# Editing a helical minibinder against a bacterial acetyltransferase

The binder in this study covers a surface of a bacterial acetyltransferase made mostly of loops, with short stretches of strand on one side. A tryptophan, a histidine and several small hydrophobic side chains lie there, with an acidic residue at one edge and a basic one at another. All structures and binding effects described here are model predictions, not experimental findings.

Target sequence: MFDRSIRYHCVKEGELVIGSHTHVGAGTHVCARQSVLIGDNVLIAEHVTIRDQDHIFGPGLVTARSGFATAPIVIGNNVWCGAKVTVTKGVSIGDNAVIGANSVVTKDIPSEVVAAGNPAAVIREITSSNP

Starting minibinder, 94 residues: QRRLSARERRQREALAARLRETAARYSPDDLPDADEMADRLFRDLGRLSFPTFMFLYRAVMAADFPDERYKDYLIELLARLSDREVEAEAAEQQ

Folding the sequences together gives this model.
């Protein structure tokens, strides 16, 4: 089932890949100017923002022109991304990670952990007997 | 998939039963607020493992529903319930 409130923005030379059996919730915005790769069996909840870009700022800049700084985002397999999470450019989220709701992910998240907060930090590891 | 422990199996069955009860009890127009239902379920079921949430997510994604609003609701409910679990994990770290 496709949710019509989800917004995907893939610019001409950008790459957006979303794997099999991956759910993307209502109001979520995925923006790929360079590359956003999302694996299989991922739950991305509602109102998540995944953007591989930021506006470029400079000191004293009052110009009609601005550009974007980009860096690729990779979200692994079996990731659970809670509601209202923000994933910023250049972040890799490892397989089987859980990101708590309202988190802001500005740094890589290892595989098989629970991370939460703004900025998101690892709060525990998920063992294979309890993945 | 790894083989389940008896504890993990009981967790999955308990949550699955509550999800089925919720879908059976309400029409799509009368589904309760997901945050309120998540509060109720977390209170009733206590702590649940993240593998349990993922297992049921996959089951809901694969299931046929008479109305797709049930599928959407149950996925949202699982997400909101797991949010309570993450909050409980964070509180234990303090």
């Amino acid at each position: 089932m496709f949710d019509r409130s989800i917004r995907y923005h893939c610019v001409k030379e950008g790459e957006l890949v979303i794997g099999s059996h991956t759910h993307v919730g209502a109001g979520t915005h995925v923006c790929a100017r360079q590359s956003v790769l999302i694996g299989d069996n991922v739950l991305i909840a509602e109102h998540v923002t995944i953007r591989d870009q930021d506006h470029i700022f400079g000191p004293g800049l009052v110009t009609a022109r601005s550009g974007f700084a980009t860096a690729p985002i990779v979200i692994g397999n079996n990731v659970w991304c809670g509601a209202k999470v923000t994933v910023t450019k250049g972040v890799s989220i490892g397989d089987n990670a859980v990101i708590g709701a309202n988190s802001v992910v500005t740094k890589d998240i290892p595989s098989e952990v629970v991370a939460a907060g703004n900025p998101a930090a690892v709060i525990r590891e998920i063992t294979s007997s309890n993945p | 998939q790894r083989r389940l422990s008896a504890r993990e199996r009981r967790q999955r069955e308990a949550l699955a039963a509550r999800l089925r009860e919720t879908a059976a009890r309400y029409s799509p127009d009368d589904l309760p607020d997901a945050d309120e239902m998540a509060d109720r379920l977390f209170r009733d079921l206590g702590r649940l493992s993240f593998p349990t949430f993922m297992f049921l997510y996959r089951a809901v994604m694969a299931a046929d529903f008479p109305d797709e609003r049930y599928k959407d609701y149950l996925i949202e409910l699982l997400a909101r319930l797991s949010d309570r679990e993450v909050e409980a994990e964070a509180a234990e770290q303090q």

The binder meets this surface with helices 3 and 4. Its Phe53, Met54, Tyr57, Leu78 and Ser82 surround the target's Trp80, while its Phe50 and Val86 rest on the target's Val114. Each variant is made from the working design, the best one so far, and compared with it.

## F53P

F53P makes predicted binding much weaker. The binder's Phe53, in helix 3, lies against the target's Trp80, and with proline there the model cannot place the binder reliably. Proline lacks a backbone NH for helical hydrogen bonding, so it probably distorts the helix as well as removing the aromatic contact.

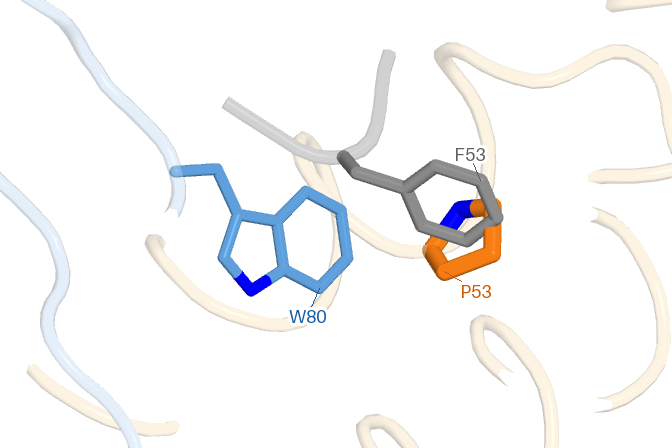
F53P beside the target's Trp80, with the old side chain in gray, the new one in orange and target residues in blue. Only one of the repeated predictions is pictured each time, with dashes for its possible hydrogen bonds; some don't hold up in repeat predictions, and the text doesn't count them.

## R58E and D83E

With R58E and D83E together, the design is far less likely to bind, by the model. The binder's Arg58 in helix 3 grazes the target's Asn41 and Asn78, and its Asp83 in helix 4 sits against the target's Ala101. One edit reverses a charge and the other lengthens a side chain. The resulting pose is uncertain, and neither edit can be singled out.

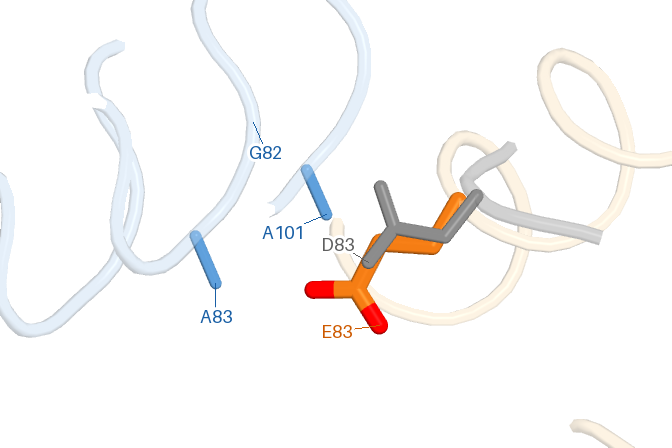
D83E with the target's Gly82, Ala83 and Ala101.

## A79K

A79K is predicted to weaken binding greatly. The binder's Ala79, in helix 4, only brushes the target's Leu43, Ala45 and Trp80. No dependable pose emerges with lysine, which suggests that this largely nonpolar spot has little room for a long, charged side chain.

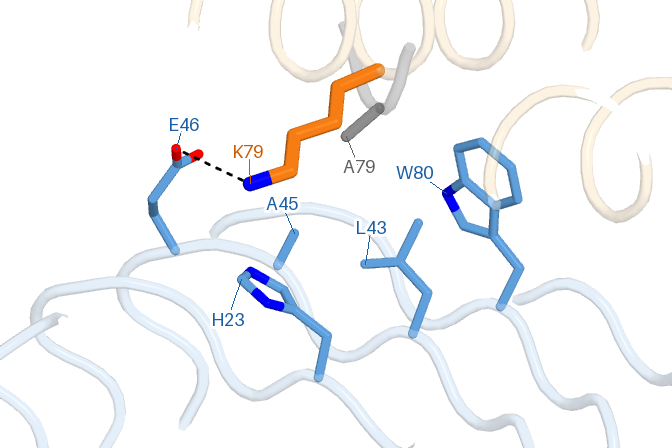
A79K among the target's His23, Leu43, Ala45, Glu46 and Trp80.

## D72S

D72S leaves predicted binding about the same and is not kept. The binder's Asp72, in helix 4, makes glancing contact with the target's Met1, and serine makes no lasting contact. Elsewhere, the binder's Ser49 gains a hydrogen bond to the backbone of the target's Pro131, without a net benefit.

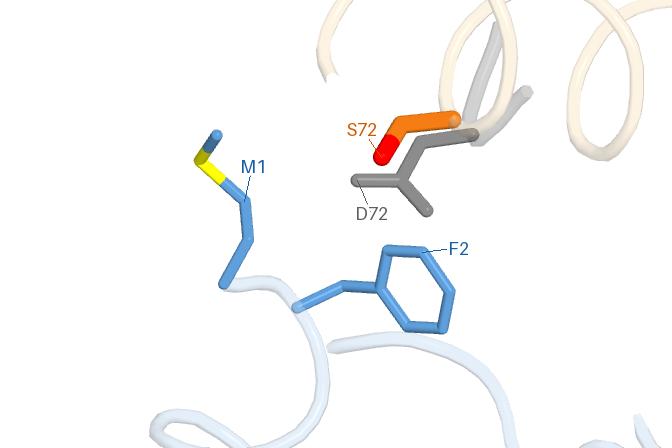
D72S near the target's Met1 and Phe2.

## I75M

Predicted binding is weaker with I75M. The binder's Ile75 leans from helix 4 onto the target's His23, whereas the methionine variant has no well-defined placement. Both side chains are hydrophobic, so the compact, branched shape of isoleucine may suit this spot better than a flexible chain.

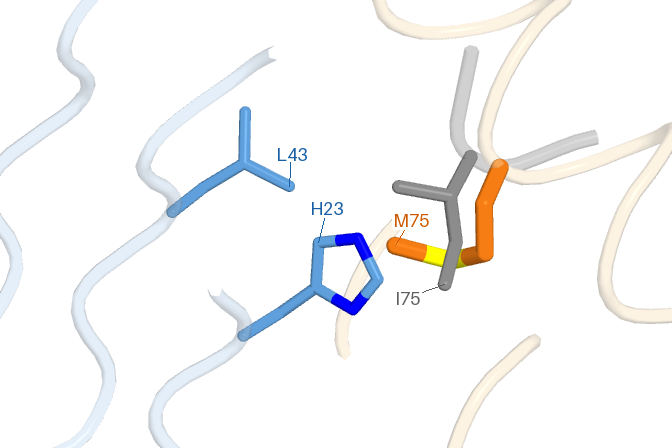
I75M next to the target's His23 and Leu43.

## F50Y and L78V

The variant carrying F50Y and L78V is less likely to bind, by the model. The binder's Phe50 in helix 3 covers the target's Val98 and Val114, and its Leu78 in helix 4 touches the target's Trp80. A hydroxyl might be unwelcome among valines, and a shorter side chain might fall short of the tryptophan. The pose is too uncertain to check either idea, and the two effects cannot be separated.

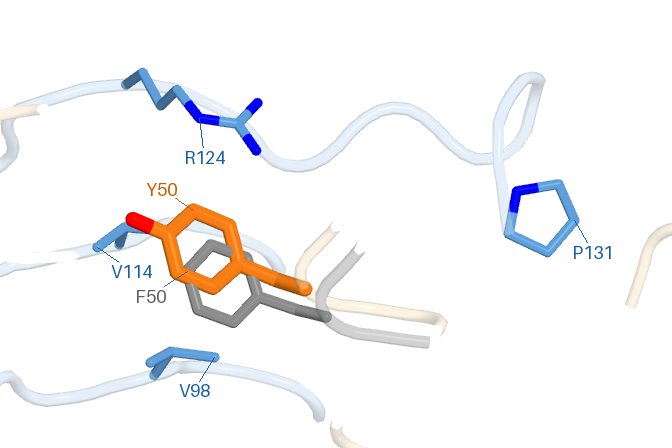
F50Y with the target's Val98, Val114, Arg124 and Pro131.

## R58N

R58N on its own is predicted to weaken binding, and the model loses confidence in the pose. The binder's Arg58 has only marginal contact with the target's Asn41 and Asn78, too little to explain this. Arginine may help through its charge or by stabilizing helix 3, which asparagine favors less.

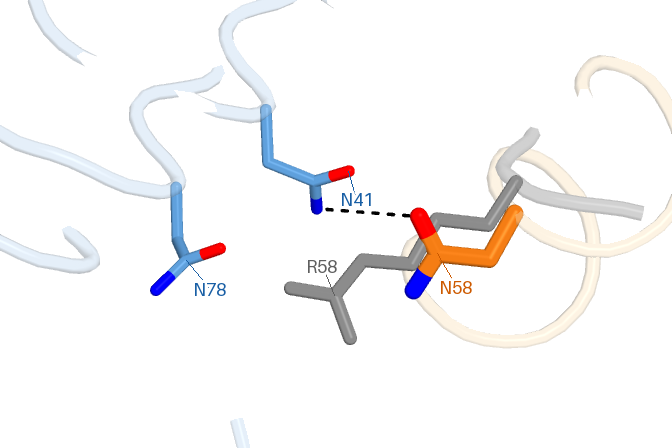
R58N near the target's Asn41 and Asn78.

## M54F

M54F makes predicted binding stronger, and this variant becomes the working design. In helix 3, the binder's Met54 touches the target's Asn78 and Trp80. Phenylalanine keeps Trp80 and trades Asn78 for Asn96 and Val98. Its flat, rigid ring appears to span the gap between the tryptophan and the valine, joining two hydrophobic patches.

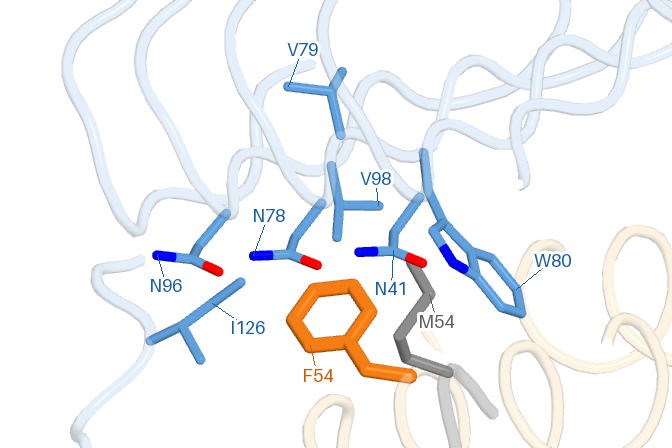
M54F with the target's Asn78, Trp80, Asn96 and Val98 among the surrounding residues.

## Y57S

With Y57S, the design is less likely to bind, by the model. The binder's Tyr57, in helix 3, hydrogen bonds to the target's backbone at His21, His23 and Val42, and nestles against His23, Asn41, Val42, Leu43 and Trp80. Serine retains only Trp80, its hydroxyl presumably too far away to reach that backbone. New contacts from the binder's Ala79 to the target's Trp80, and from its Glu89 to the target's Ile123, do not make up the loss.

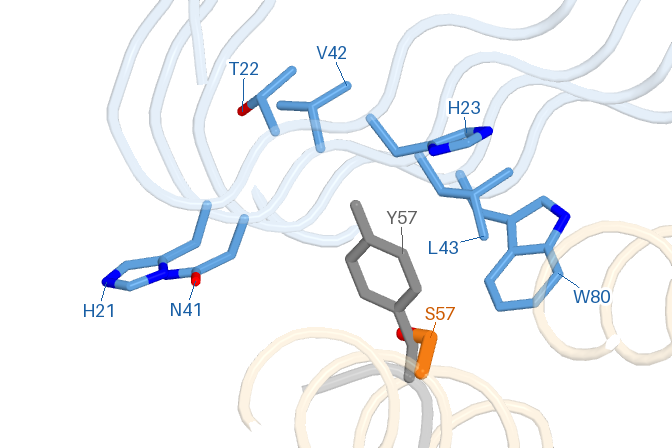
Y57S beside the target's His21, His23, Val42, Leu43 and Trp80.

## E68D

Predicted binding is essentially unchanged by E68D, and the working design stays as it is. Neither glutamate nor aspartate at this helix 4 position holds a contact with the target, so shortening the side chain while keeping its charge probably alters little.

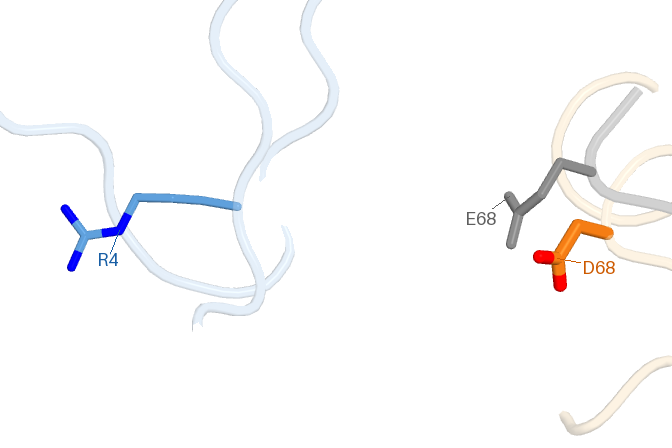
E68D and the target's Arg4.

## E76Q

E76Q is predicted to strengthen binding and joins M54F in the working design. The binder's Glu76, in helix 4, sits close to the target's Glu46, putting like charges together. Glutamine is similar in size but neutral, and only skims Glu46. The gain most likely comes from relieving repulsion.

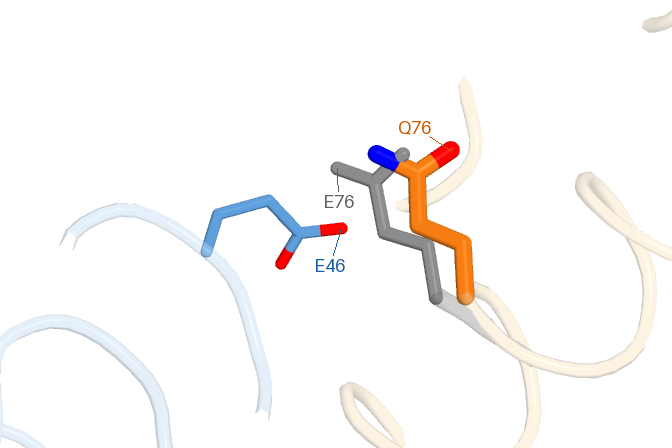
E76Q facing the target's Glu46.

## F53L

F53L gives a design that is more likely to bind, by the model, and the edit is carried forward. The binder's Leu53 rests on the target's Trp80 just as phenylalanine does. Elsewhere, the binder's Glu92 gains a salt bridge with the target's Arg124, while its Ser82 loses a hydrogen bond to Trp80. These contacts do not clearly explain the gain. Taken with the proline result, it suggests that position 53 needs a helix-friendly hydrophobic residue, but not necessarily a ring.

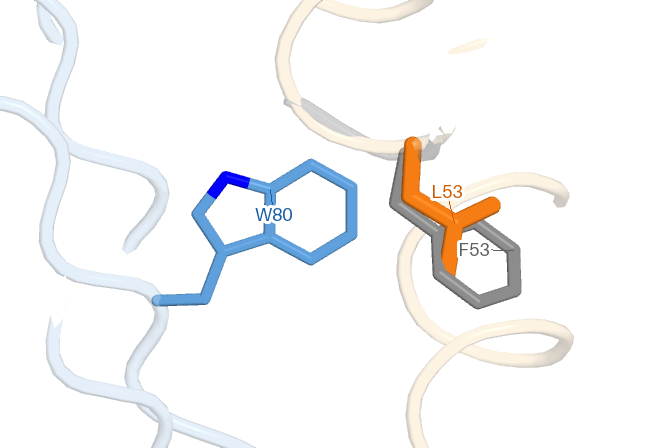
F53L against the target's Trp80.

## L78K

Predicted binding is far weaker with L78K. The binder's Leu78 belongs to the hydrophobic collar around the target's Trp80, and the model finds no convincing arrangement with lysine in its place. Burying a charge there would probably be costly.

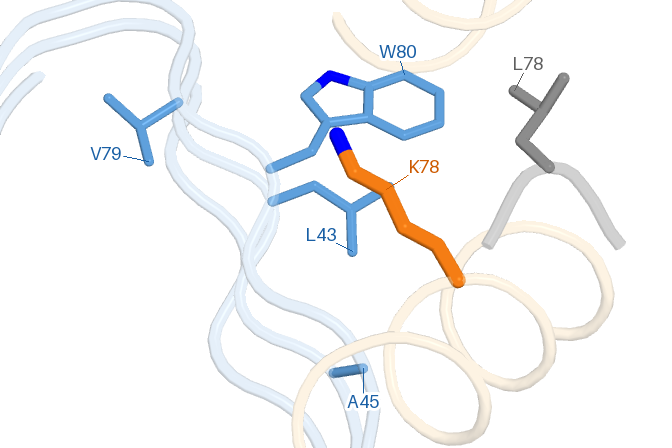
L78K, with the variant laid onto the earlier design's pose, near the target's Leu43, Ala45, Val79 and Trp80.

## S49R and A79Y

Together, S49R and A79Y are predicted to weaken binding sharply. The binder's Ser49, in a loop, lightly meets the target's Asn130 and Pro131, and its Ala79 now sits against the target's Leu43. Both edits add bulk, and the pose becomes unreliable. Crowding at position 79 would agree with the A79K result, but the arginine could also be responsible.

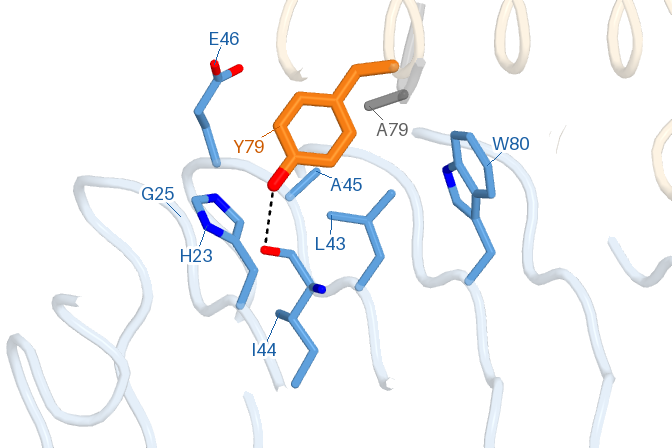
A79Y with the target's His23, Leu43, Ala45, Glu46 and Trp80.

## F50A

F50A leaves the design much less likely to bind, by the model. The binder's Phe50 covers the target's Val98, Val114 and Ile126, and alanine reaches only Ile126. The binder's Tyr57 also stops packing against the target's His23, and the salt bridge from its Glu92 to the target's Arg124 disappears. A new backbone hydrogen bond between the binder's Ser49 and the target's Pro131 does not compensate. The large nonpolar ring seems to anchor this end of helix 3.

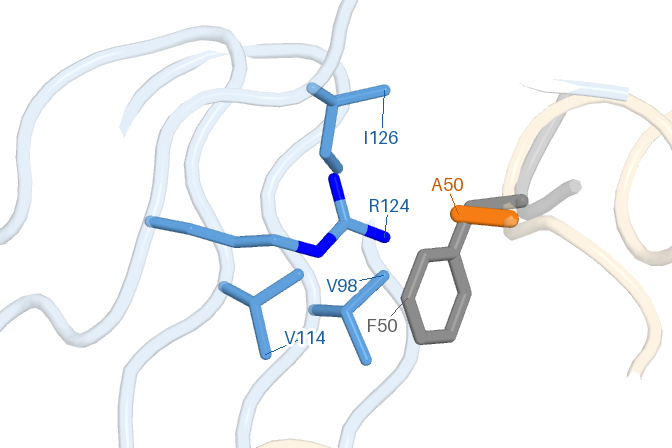
F50A over the target's Val98, Val114, Arg124 and Ile126.

## D83Y

D83Y makes predicted binding much weaker. In the working design, the binder's Asp83 makes only light contact with the target's Gly82 and Ala101, and with tyrosine the model settles on no clear pose. Such small target residues may let helix 4 approach closely, leaving little space for anything larger than aspartate. That would also fit the earlier variant containing D83E.

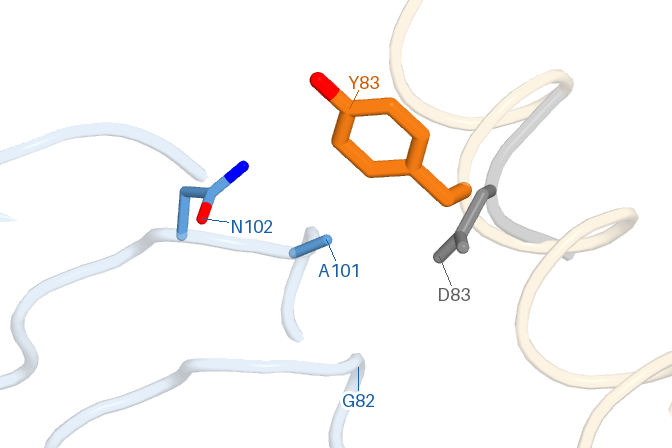
D83Y beside the target's Gly82, Ala101 and Asn102.

## F54L

Predicted binding is far weaker with F54L. The binder's Phe54 lies across the target's Trp80, Asn96 and Val98, but the leucine variant cannot be positioned with confidence. Hydrophobicity alone is apparently not enough, and leucine's branched shape may fit poorly where a flat ring does well.

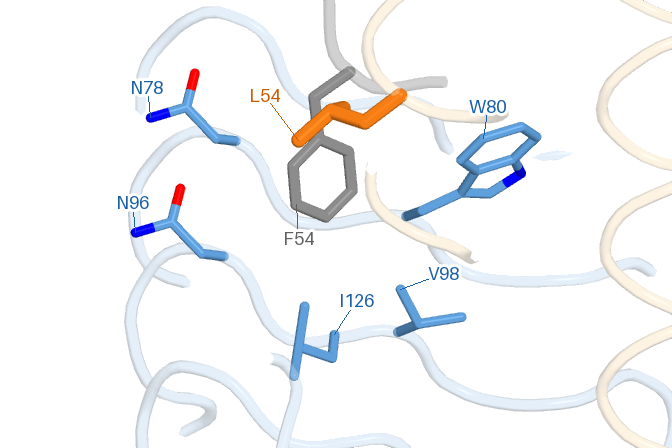
F54L among the target's Asn78, Trp80, Asn96, Val98 and Ile126.

## F54S

F54S is predicted to weaken binding. The binder's Ser54 gives up the target's Asn96 and Val98 and scarcely reaches Trp80, probably leaving the space the ring filled mostly empty. The contacts do not explain why serine costs less than leucine. Of the residues tried here, phenylalanine fares best.

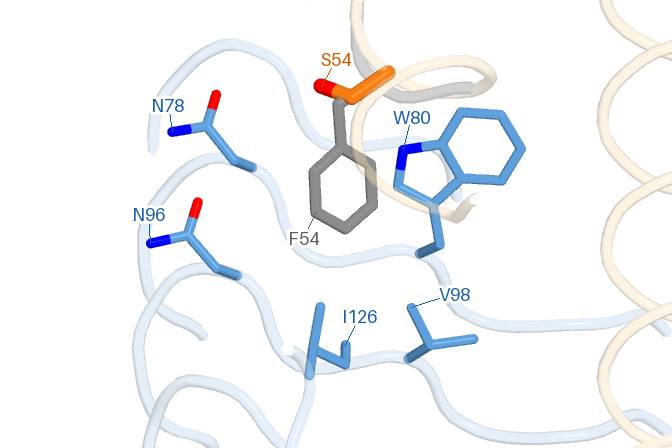
F54S with the target's Asn78, Trp80, Asn96, Val98 and Ile126.

## A24E and A90L

With A24E and A90L, predicted binding is stronger, and both edits enter the working design. The binder's position 24, in helix 1, has no stable target contact before or after. In helix 4, its Ala90 hardly reaches the target's Ile123, whereas leucine settles against it. The binder's Arg2 also gains packing and a hydrogen bond with the target's Ser128, while its Glu92 loses the salt bridge to the target's Arg124. The added hydrophobic contact is a plausible cause, but neither edit is tested alone.

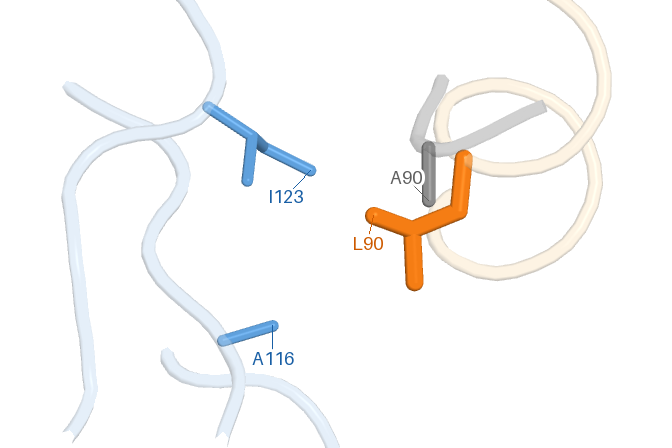
A90L next to the target's Ala116 and Ile123.

## The resulting design

The best design overall carries A24E, F53L, M54F, E76Q and A90L. By the model, it is far more likely to bind than the starting design, and its interface is predicted with confidence.

Final sequence: QRRLSARERRQREALAARLRETAERYSPDDLPDADEMADRLFRDLGRLSFPTLFFLYRAVMAADFPDERYKDYLIQLLARLSDREVEAELAEQQ

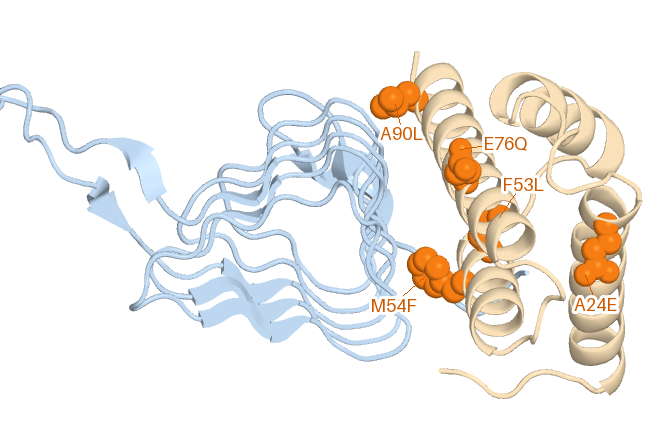
The final complex, with the target in pale blue, the binder in pale orange and side chains that differ from the start as orange spheres.

## What this target wants from a binder

The predictions favor a shaped hydrophobic collar around the target's Trp80, with leucine at binder positions 53 and 78 and phenylalanine at 54. On one side, they favor phenylalanine at binder position 50, covering the target's Val98, Val114 and Ile126. On the other, they favor the binder's Tyr57, which combines packing with hydrogen bonds to the target's backbone, and its branched Ile75 against the target's His23 and Leu43.

Toward the edges, neutral glutamine at binder position 76 is preferred to glutamate beside the target's Glu46. Salt bridges from the binder's Arg80 to Glu46 and from its Glu89 to the target's Arg124 are present at both start and finish, though no edit tests them. The binder's Arg58 is worth retaining, and its Leu90 against the target's Ile123 is promising but supported only as part of a pair.

The predictions argue against proline at binder position 53, lysine at 78 or 79, and small replacements for the aromatic residues at 50, 54 and 57. They also discourage extra bulk at 79 and 83, where light contact with the target seems to leave little spare room.